Biochemist: The target is a SANT/Myb domain from Hexamita inflata: MAVQLRFATRADDTAVFTNDRELCSQVNEHLATHGQKFFWTSLQALMPSKTVKQLREYYQNSFLRVLYDSQIDVQDKELLREMIESQREASPTDIANQFLEVCQNKNYFRRNIVMYVINMKRK

The starting design is a 93-residue minibinder: SNPSGLSEAEIRKLMGQFFAEAAAAVEKIIEKYILEDASDDEIKKIVEKFLDKELAKQPQFSESDKKFLKDNGMDEFENFMTEYNAFAAEENS

Predicted complex (target, then binder):
Amino acid sequence: MAVQLRFATRADDTAVFTNDRELCSQVNEHLATHGQKFFWTSLQALMPSKTVKQLREYYQNSFLRVLYDSQIDVQDKELLREMIESQREASPTDIANQFLEVCQNKNYFRRNIVMYVINMKRK
Amino acid sequence: SNPSGLSEAEIRKLMGQFFAEAAAAVEKIIEKYILEDASDDEIKKIVEKFLDKELAKQPQFSESDKKFLKDNGMDEFENFMTEYNAFAAEENS
Repeated sequence: MAVQLRFATRADDTAVFTNDRELCSQVNEHLATHGQKFFWTSLQALMPSKTVKQLREYYQNSFLRVLYDSQIDVQDKELLREMIESQREASPTDIANQFLEVCQNKNYFRRNIVMYVINMKRK
Repeated sequence: SNPSGLSEAEIRKLMGQFFAEAAAAVEKIIEKYILEDASDDEIKKIVEKFLDKELAKQPQFSESDKKFLKDNGMDEFENFMTEYNAFAAEENS
């Protein structure tokens, strides 16, 4: 996948990707700047055994996650619970964003935090 | 495929900006209606209507591009719901 992602972003030939984190950052920047239509169809042309849906799902759910910790520390879970209780009217996304601002020294994945907030609020 | 006279690169940029904004709004819609215990099908219909309404405001996109954006937006909805339902099942087990 990494080689195909480089082709789809049309990264500079002189660019050196030292790890998957730098590659993900450039892919995310490309998607924000140039849009998704041509990116995923270009990637699919390089990986014809996969659909656009399969490639996007793999990137978002598997490849990106190598950059982040899946578990939240017990102390940070308690903080998240307190933030939910103090901000009952805030959306899960807003709470997740604030939580990540407080936990900048941690490597948490925003969508996972959103899922935690939704699940805690439903209980 | 170029109804506004914009270049292909300009159209791709506008499509990316639209999708990013629409995806954020769709995520907030999903969050709200999950918390209100709406069914997956009820949320799907709300998201479909939202995307149809927002795409109707975009004369710069061809019908083919609008279909592409909506199909990908609905795929994002299905991915979110599938991921959340799996997360909730595991976390509550």

How does it sit?

Structural biologist: Mainly through helices 1 and 3. Binder I34, L35, F80, Y84 and F87 cover a target patch that includes P92, M115 and I118, while acidic side chains pair with the target's arginines and lysines. All structures and outcomes here are computed, not measured.

Biochemist: Binder F19, in helix 1, has no stable target contact. Does F19W leave binding better or worse than the start?

Structural biologist: Better, by prediction. W19 rests against target Q36, which the larger ring probably reaches more easily. This variant becomes the reference, the best design so far, on which further substitutions are made.

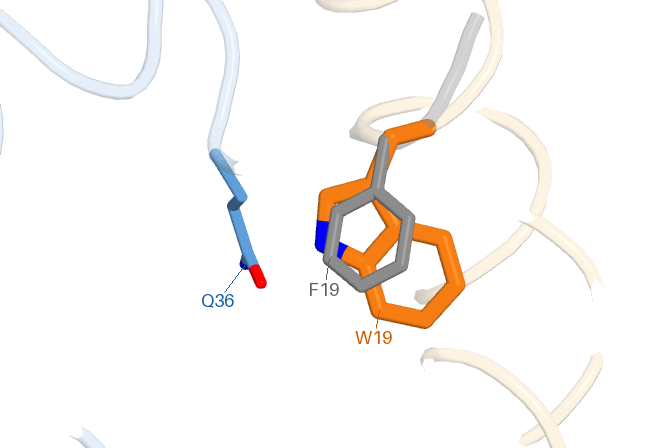
F19W beside target Q36, with the old side chain gray, the new one orange and target residues blue. Only one of the repeated predictions is pictured each time, with dashes for its possible hydrogen bonds; a bond that most other predictions lack is treated as absent in the text.

Biochemist: N72, in binder helix 3, grazes target Q36 and R56. Does N72L impair binding?

Structural biologist: No, predicted binding is intact. Leucine sits more fully against both, apparently without net benefit, so the reference keeps N72.

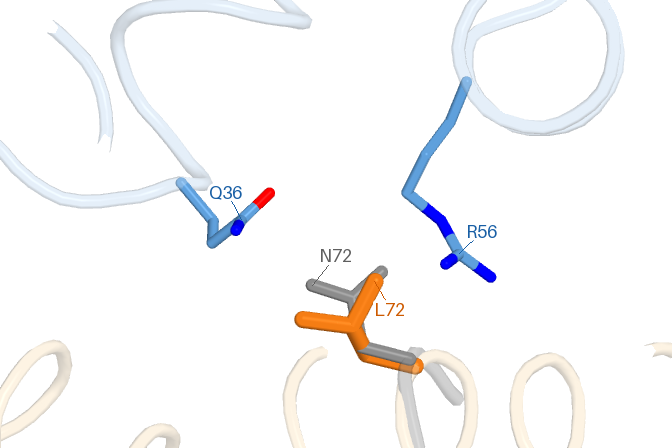
N72L with target Q36 and R56.

Biochemist: Binder R12, in helix 1, lies against target F38. Describe the consequence of R12N.

Structural biologist: None, as modelled. Asparagine also meets F38, suggesting that this contact doesn't require arginine. The reference is unchanged.

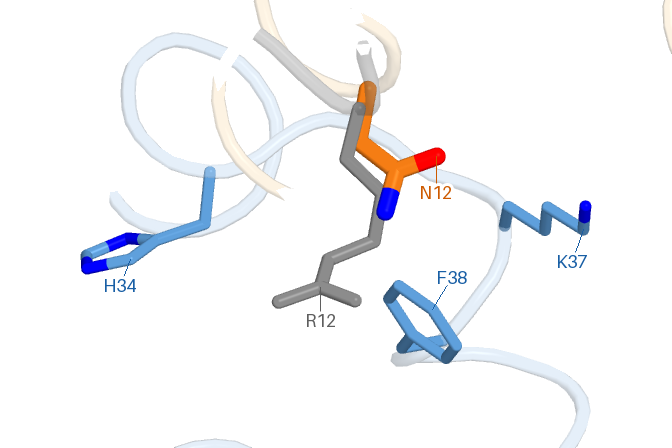
R12N with target H34, K37 and F38.

Biochemist: Besides that R12 contact, binder helix 3 sets F80 against target R111, M115 and I118, and F87 against M115, Y116 and N119. Does combining R12Y, F80I and F87Y affect binding?

Structural biologist: It seems to: predicted binding weakens greatly, so the reference stands. The binder can't be placed reliably, leaving no contacts to interpret and no single substitution to blame.

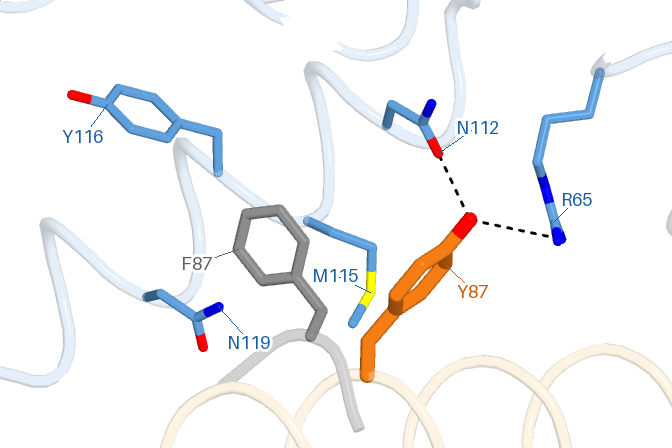
F87Y with target R65, N112, M115, Y116 and N119.

Biochemist: Binder L35, in helix 1, touches target P92, I118 and K121, and N92, in helix 3, hydrogen-bonds to target N119. Is binding better or worse with R12F, L35Y and N92L together?

Structural biologist: Far worse in the prediction, again without a trustworthy placement. Leucine's side chain can't hydrogen-bond, and tyrosine might crowd the patch, but the effects can't be separated. None is kept.

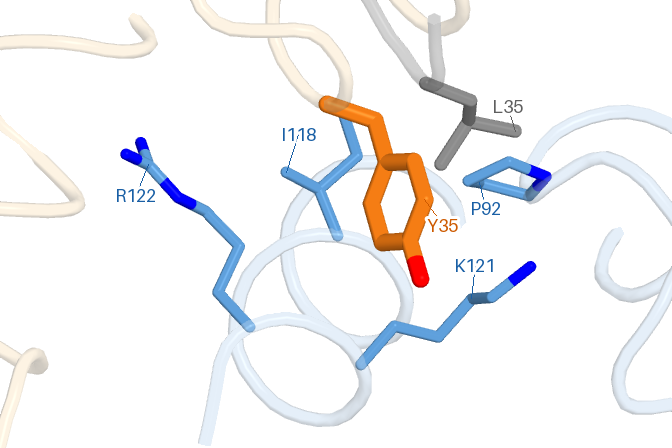
L35Y with target P92, I118, K121 and R122.

Biochemist: Binder D65, in helix 3, forms a salt bridge with target K37. Does D65F impair binding?

Structural biologist: No, computed binding is about equal. Phenylalanine finds no lasting partner, so the bridge may contribute little, as is common for charge pairs exposed to water. The reference retains D65.

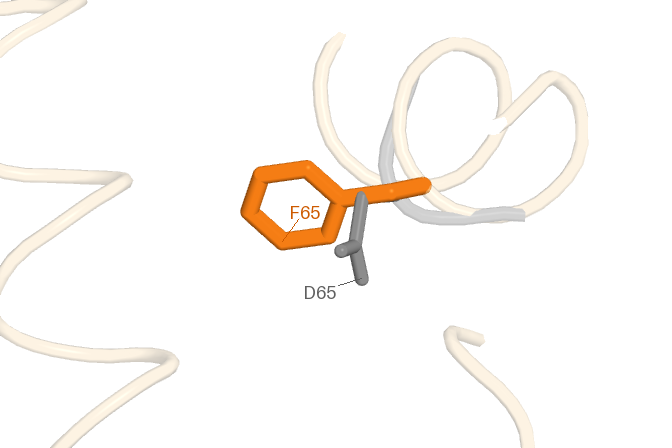
D65F, with the old binder overlaid on the new pose and no target residue near enough to draw.

Biochemist: N79, in binder helix 3, only skims target R56, E57, Q60 and R111, while binder N72 and F87 sit as before. What follows from N72L, N79M and F87M together?

Structural biologist: Improvement, as predicted. L72 leans on target Q36 and R56, M79 on E57 and Q60, and M87 on M115, Y116 and N119. Binder E91 gains contact with target Y116, while binder K28 loses its bridge to target D94, and binder Y84 its hydrogen bond to target R122. Flexible methionines may fit these surfaces better, though neither is tested alone. All three substitutions enter the reference.

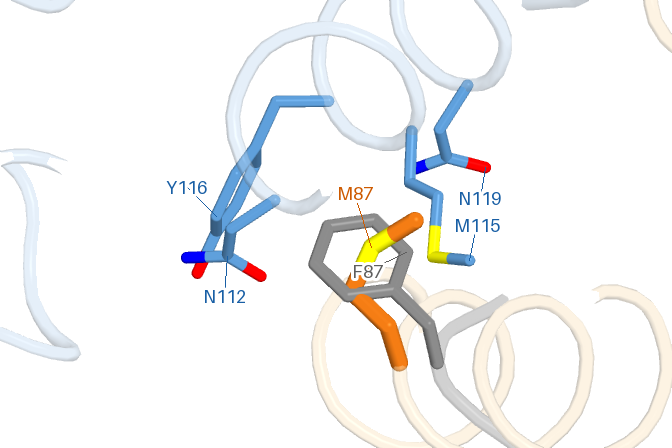
F87M with target N112, M115, Y116 and N119.

Biochemist: Binder W19 still rests on target Q36. Does the reversal W19F affect binding?

Structural biologist: It seems to: modelled binding weakens. Phenylalanine also reaches Q36 here, and binder E76 gains contact with target R56, so the contacts alone don't explain it. Tryptophan's broader face may cover Q36 better. W19 stays.

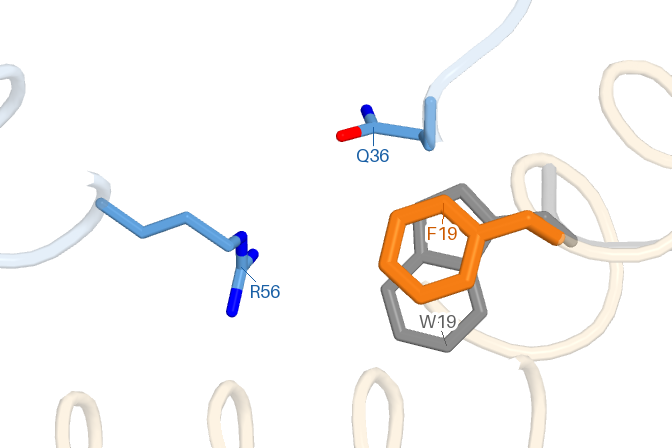
W19F with target Q36 and R56.

Biochemist: Binder A22, in helix 1, has no regular target partner, while M79 and M87 hold the contacts just described. Do A22S, M79N and M87F together leave binding better or worse?

Structural biologist: Much worse, by prediction. S22 remains unengaged, N79 hydrogen-bonds to target Q60, and F87 keeps methionine's partners. The binder's K28 and Y84 links return and its E27 bridges to target R111, but its E91 no longer lies against target Y116. Extra polar links evidently guarantee nothing. I infer that one or both methionines matter, although serine could also destabilize helix 1. The reference holds.

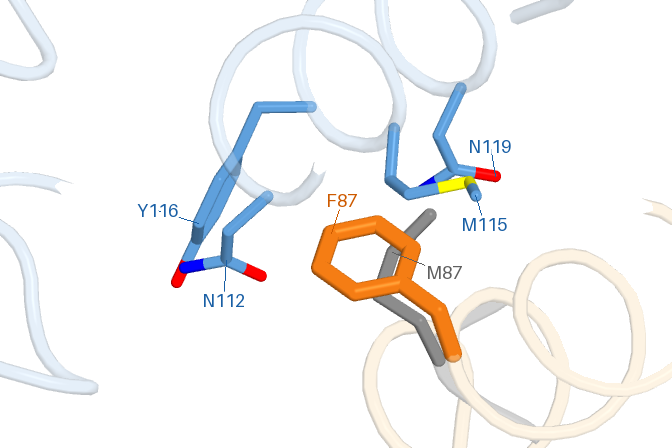
M87F with target N112, M115, Y116 and N119.

Biochemist: Binder E83, in helix 3, bridges to target R65 and R111 and touches M115. Does E83M impair binding?

Structural biologist: Yes, predicted binding is severely impaired. Methionine touches R111 and M115, but both bridges vanish. Binder W19 and L72 also lose target Q36, and binder E76 its bridge to target R56. The carboxylate probably helps position the whole binder, and E83 is retained.

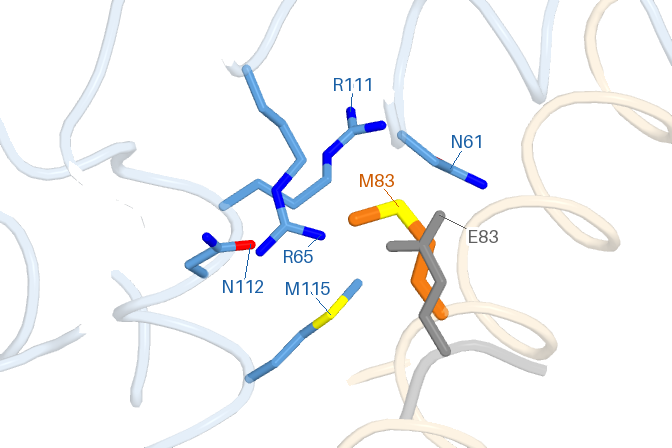
E83M with target N61, R65, R111, N112 and M115.

Biochemist: Binder E27, in helix 1, pairs with target R110. Give me a verdict on E27K.

Structural biologist: Decline, as computed. Lysine loses the salt bridge and merely brushes target T93. The target's nearby arginines likely repel it, and the reference keeps E27.

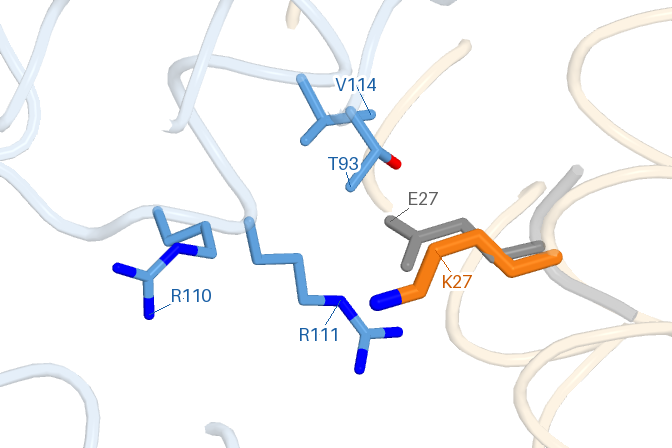
E27K with target T93, R110, R111 and V114.

Biochemist: In the present reference, binder R12 only grazes target H34 and F38. Does R12N affect binding here?

Structural biologist: It seems to: predicted binding improves. N12 just brushes H34, but salt bridges appear from binder D75 to target R56 and from binder E78 to target K53. Shedding a positive charge may help the binder settle against this basic surface. The same substitution is neutral in the earlier background, so its value appears to depend on context. N12 joins the reference.

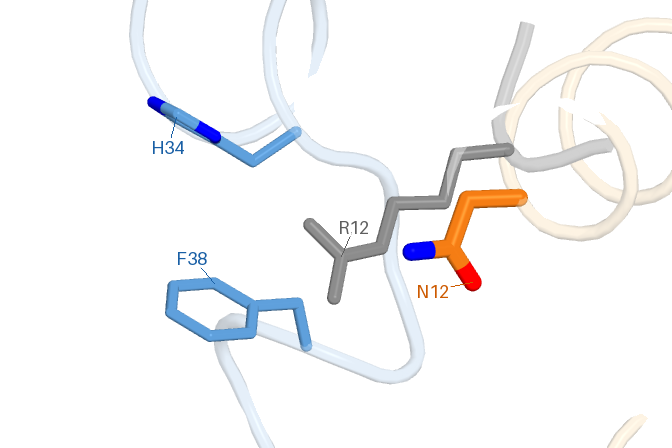
R12N with target H34 and F38.

Biochemist: Binder I34, in helix 1, contacts target I118 and R122, with N12 near target H34 and D65 paired with target K37. Is binding better or worse with N12Q, I34L and D65E?

Structural biologist: Far worse, as modelled. Q12 meets target K37 and F38 and hydrogen-bonds to the F38 backbone. L34 keeps I118, and its backbone hydrogen-bonds to R122, which also regains its bond with binder Y84. E65 hardly reaches K37. Since losing that bridge is tolerated in D65F, the contacts offer no clear explanation. The variant is dropped.

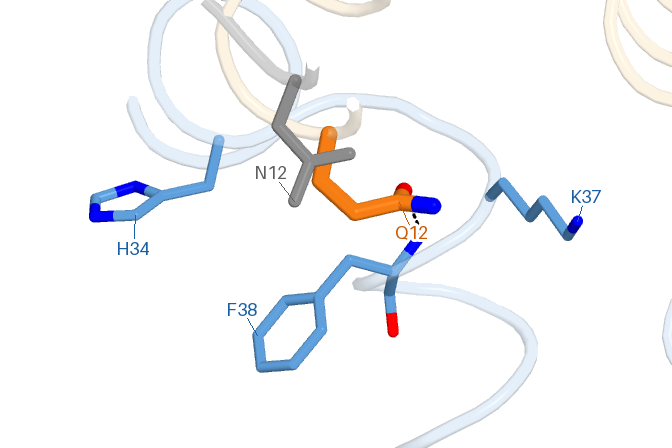
N12Q with target H34, K37 and F38.

Biochemist: Binder Q17, in helix 1, makes no persistent target contact. Does Q17E impair binding?

Structural biologist: No, binding is expected to stay about the same. Binder E31 gains contact with target T93, but E17 remains unengaged, probably explaining the indifference. The reference keeps Q17.

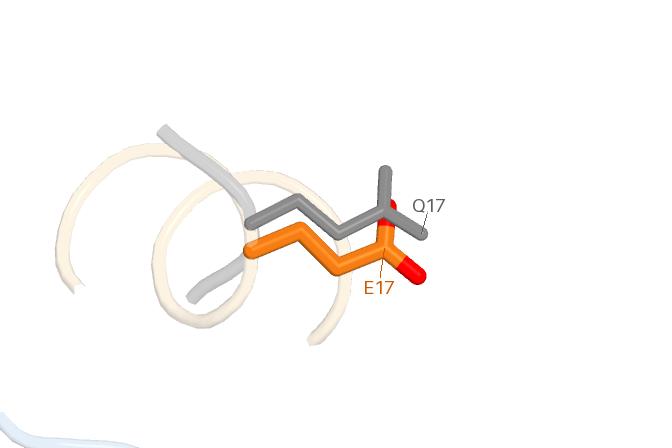
Q17E, with no target residue near enough to draw.

Biochemist: Binder G73, in helix 3, also lacks a consistent target partner. A verdict on G73L?

Structural biologist: Decline, and a steep one in the prediction. L73 finds no partner either. Binder E8 and N12 gain contact with target F38, while binder E76 and E78 lose their bridges to target R111 and K53, respectively. The added bulk may disturb the binder's own packing and shift its helices. G73 stays.

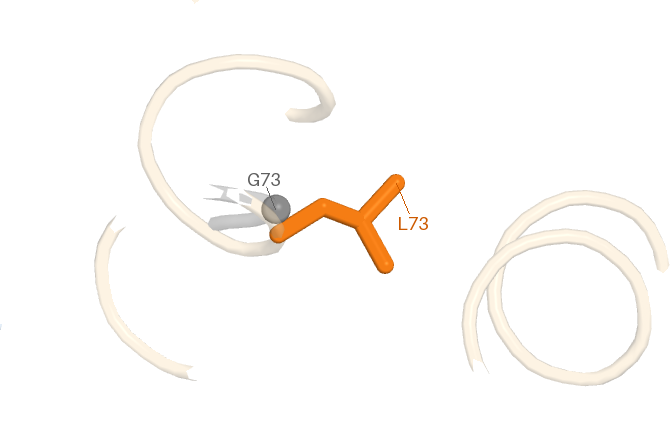
G73L, with no target residue within drawing range.

Biochemist: Binder L72 leans on target Q36 and R56. Does L72A affect binding?

Structural biologist: It seems to: computed binding weakens sharply, so L72 remains. Alanine scarcely reaches either residue. Binder E76 loses its bridge to target R56, and binder E78 its bridge to target K53, though binder D75 picks up K53 and E76 hydrogen-bonds to target Q60. Alanine may be too short to support this region. Asparagine roughly matches leucine in the earlier background, so size or context may matter more than hydrophobicity alone.

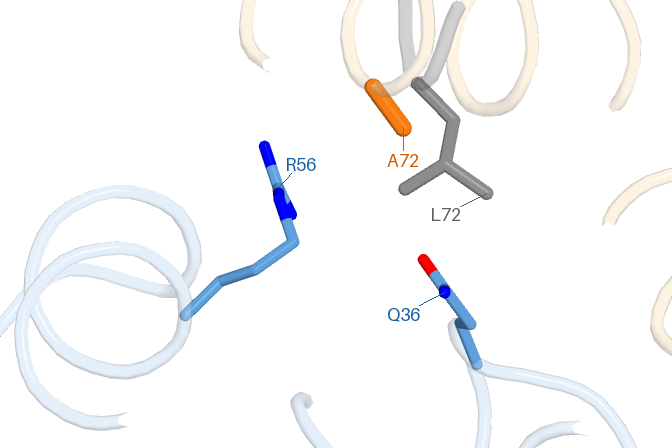
L72A with target Q36 and R56.

Biochemist: Which design comes out best overall?

Structural biologist: The one carrying R12N, F19W, N72L, N79M and F87M, predicted to bind far better than the start, with a confidently modelled interface: SNPSGLSEAEINKLMGQFWAEAAAAVEKIIEKYILEDASDDEIKKIVEKFLDKELAKQPQFSESDKKFLKDLGMDEFEMFMTEYNAMAAEENS

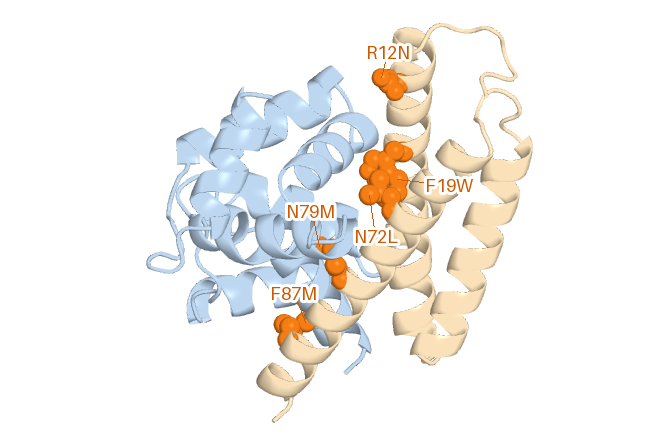
The final complex, with the target pale blue, the binder pale orange and side chains that differ from the start as orange spheres.

Biochemist: What does this target want from a binder?

Structural biologist: The predictions favor acids facing its basic residues, most clearly binder E83 at target R65 and R111, and binder E27 at target R110. Binder D75, E76 and E78 extend that network, though none is varied directly.

They also favor substantial side chains lying across polar target residues: tryptophan at binder position 19 over Q36, and leucine at 72 over Q36 and R56. Methionines at 79, over target E57 and Q60, and at 87, over M115, Y116 and N119, are supported only jointly. Binder I34, L35, F80 and Y84 supply nonpolar cover around target I118, but their individual requirements remain unresolved.

Asparagine is preferred over arginine at binder position 12 in the later background, while 17 and 65 tolerate the single substitutions tried. The predictions argue against removing the charge at 83, reversing it at 27, shrinking 19 to phenylalanine or 72 to alanine, and putting bulk at 73, even though that position makes no stable contact with the target.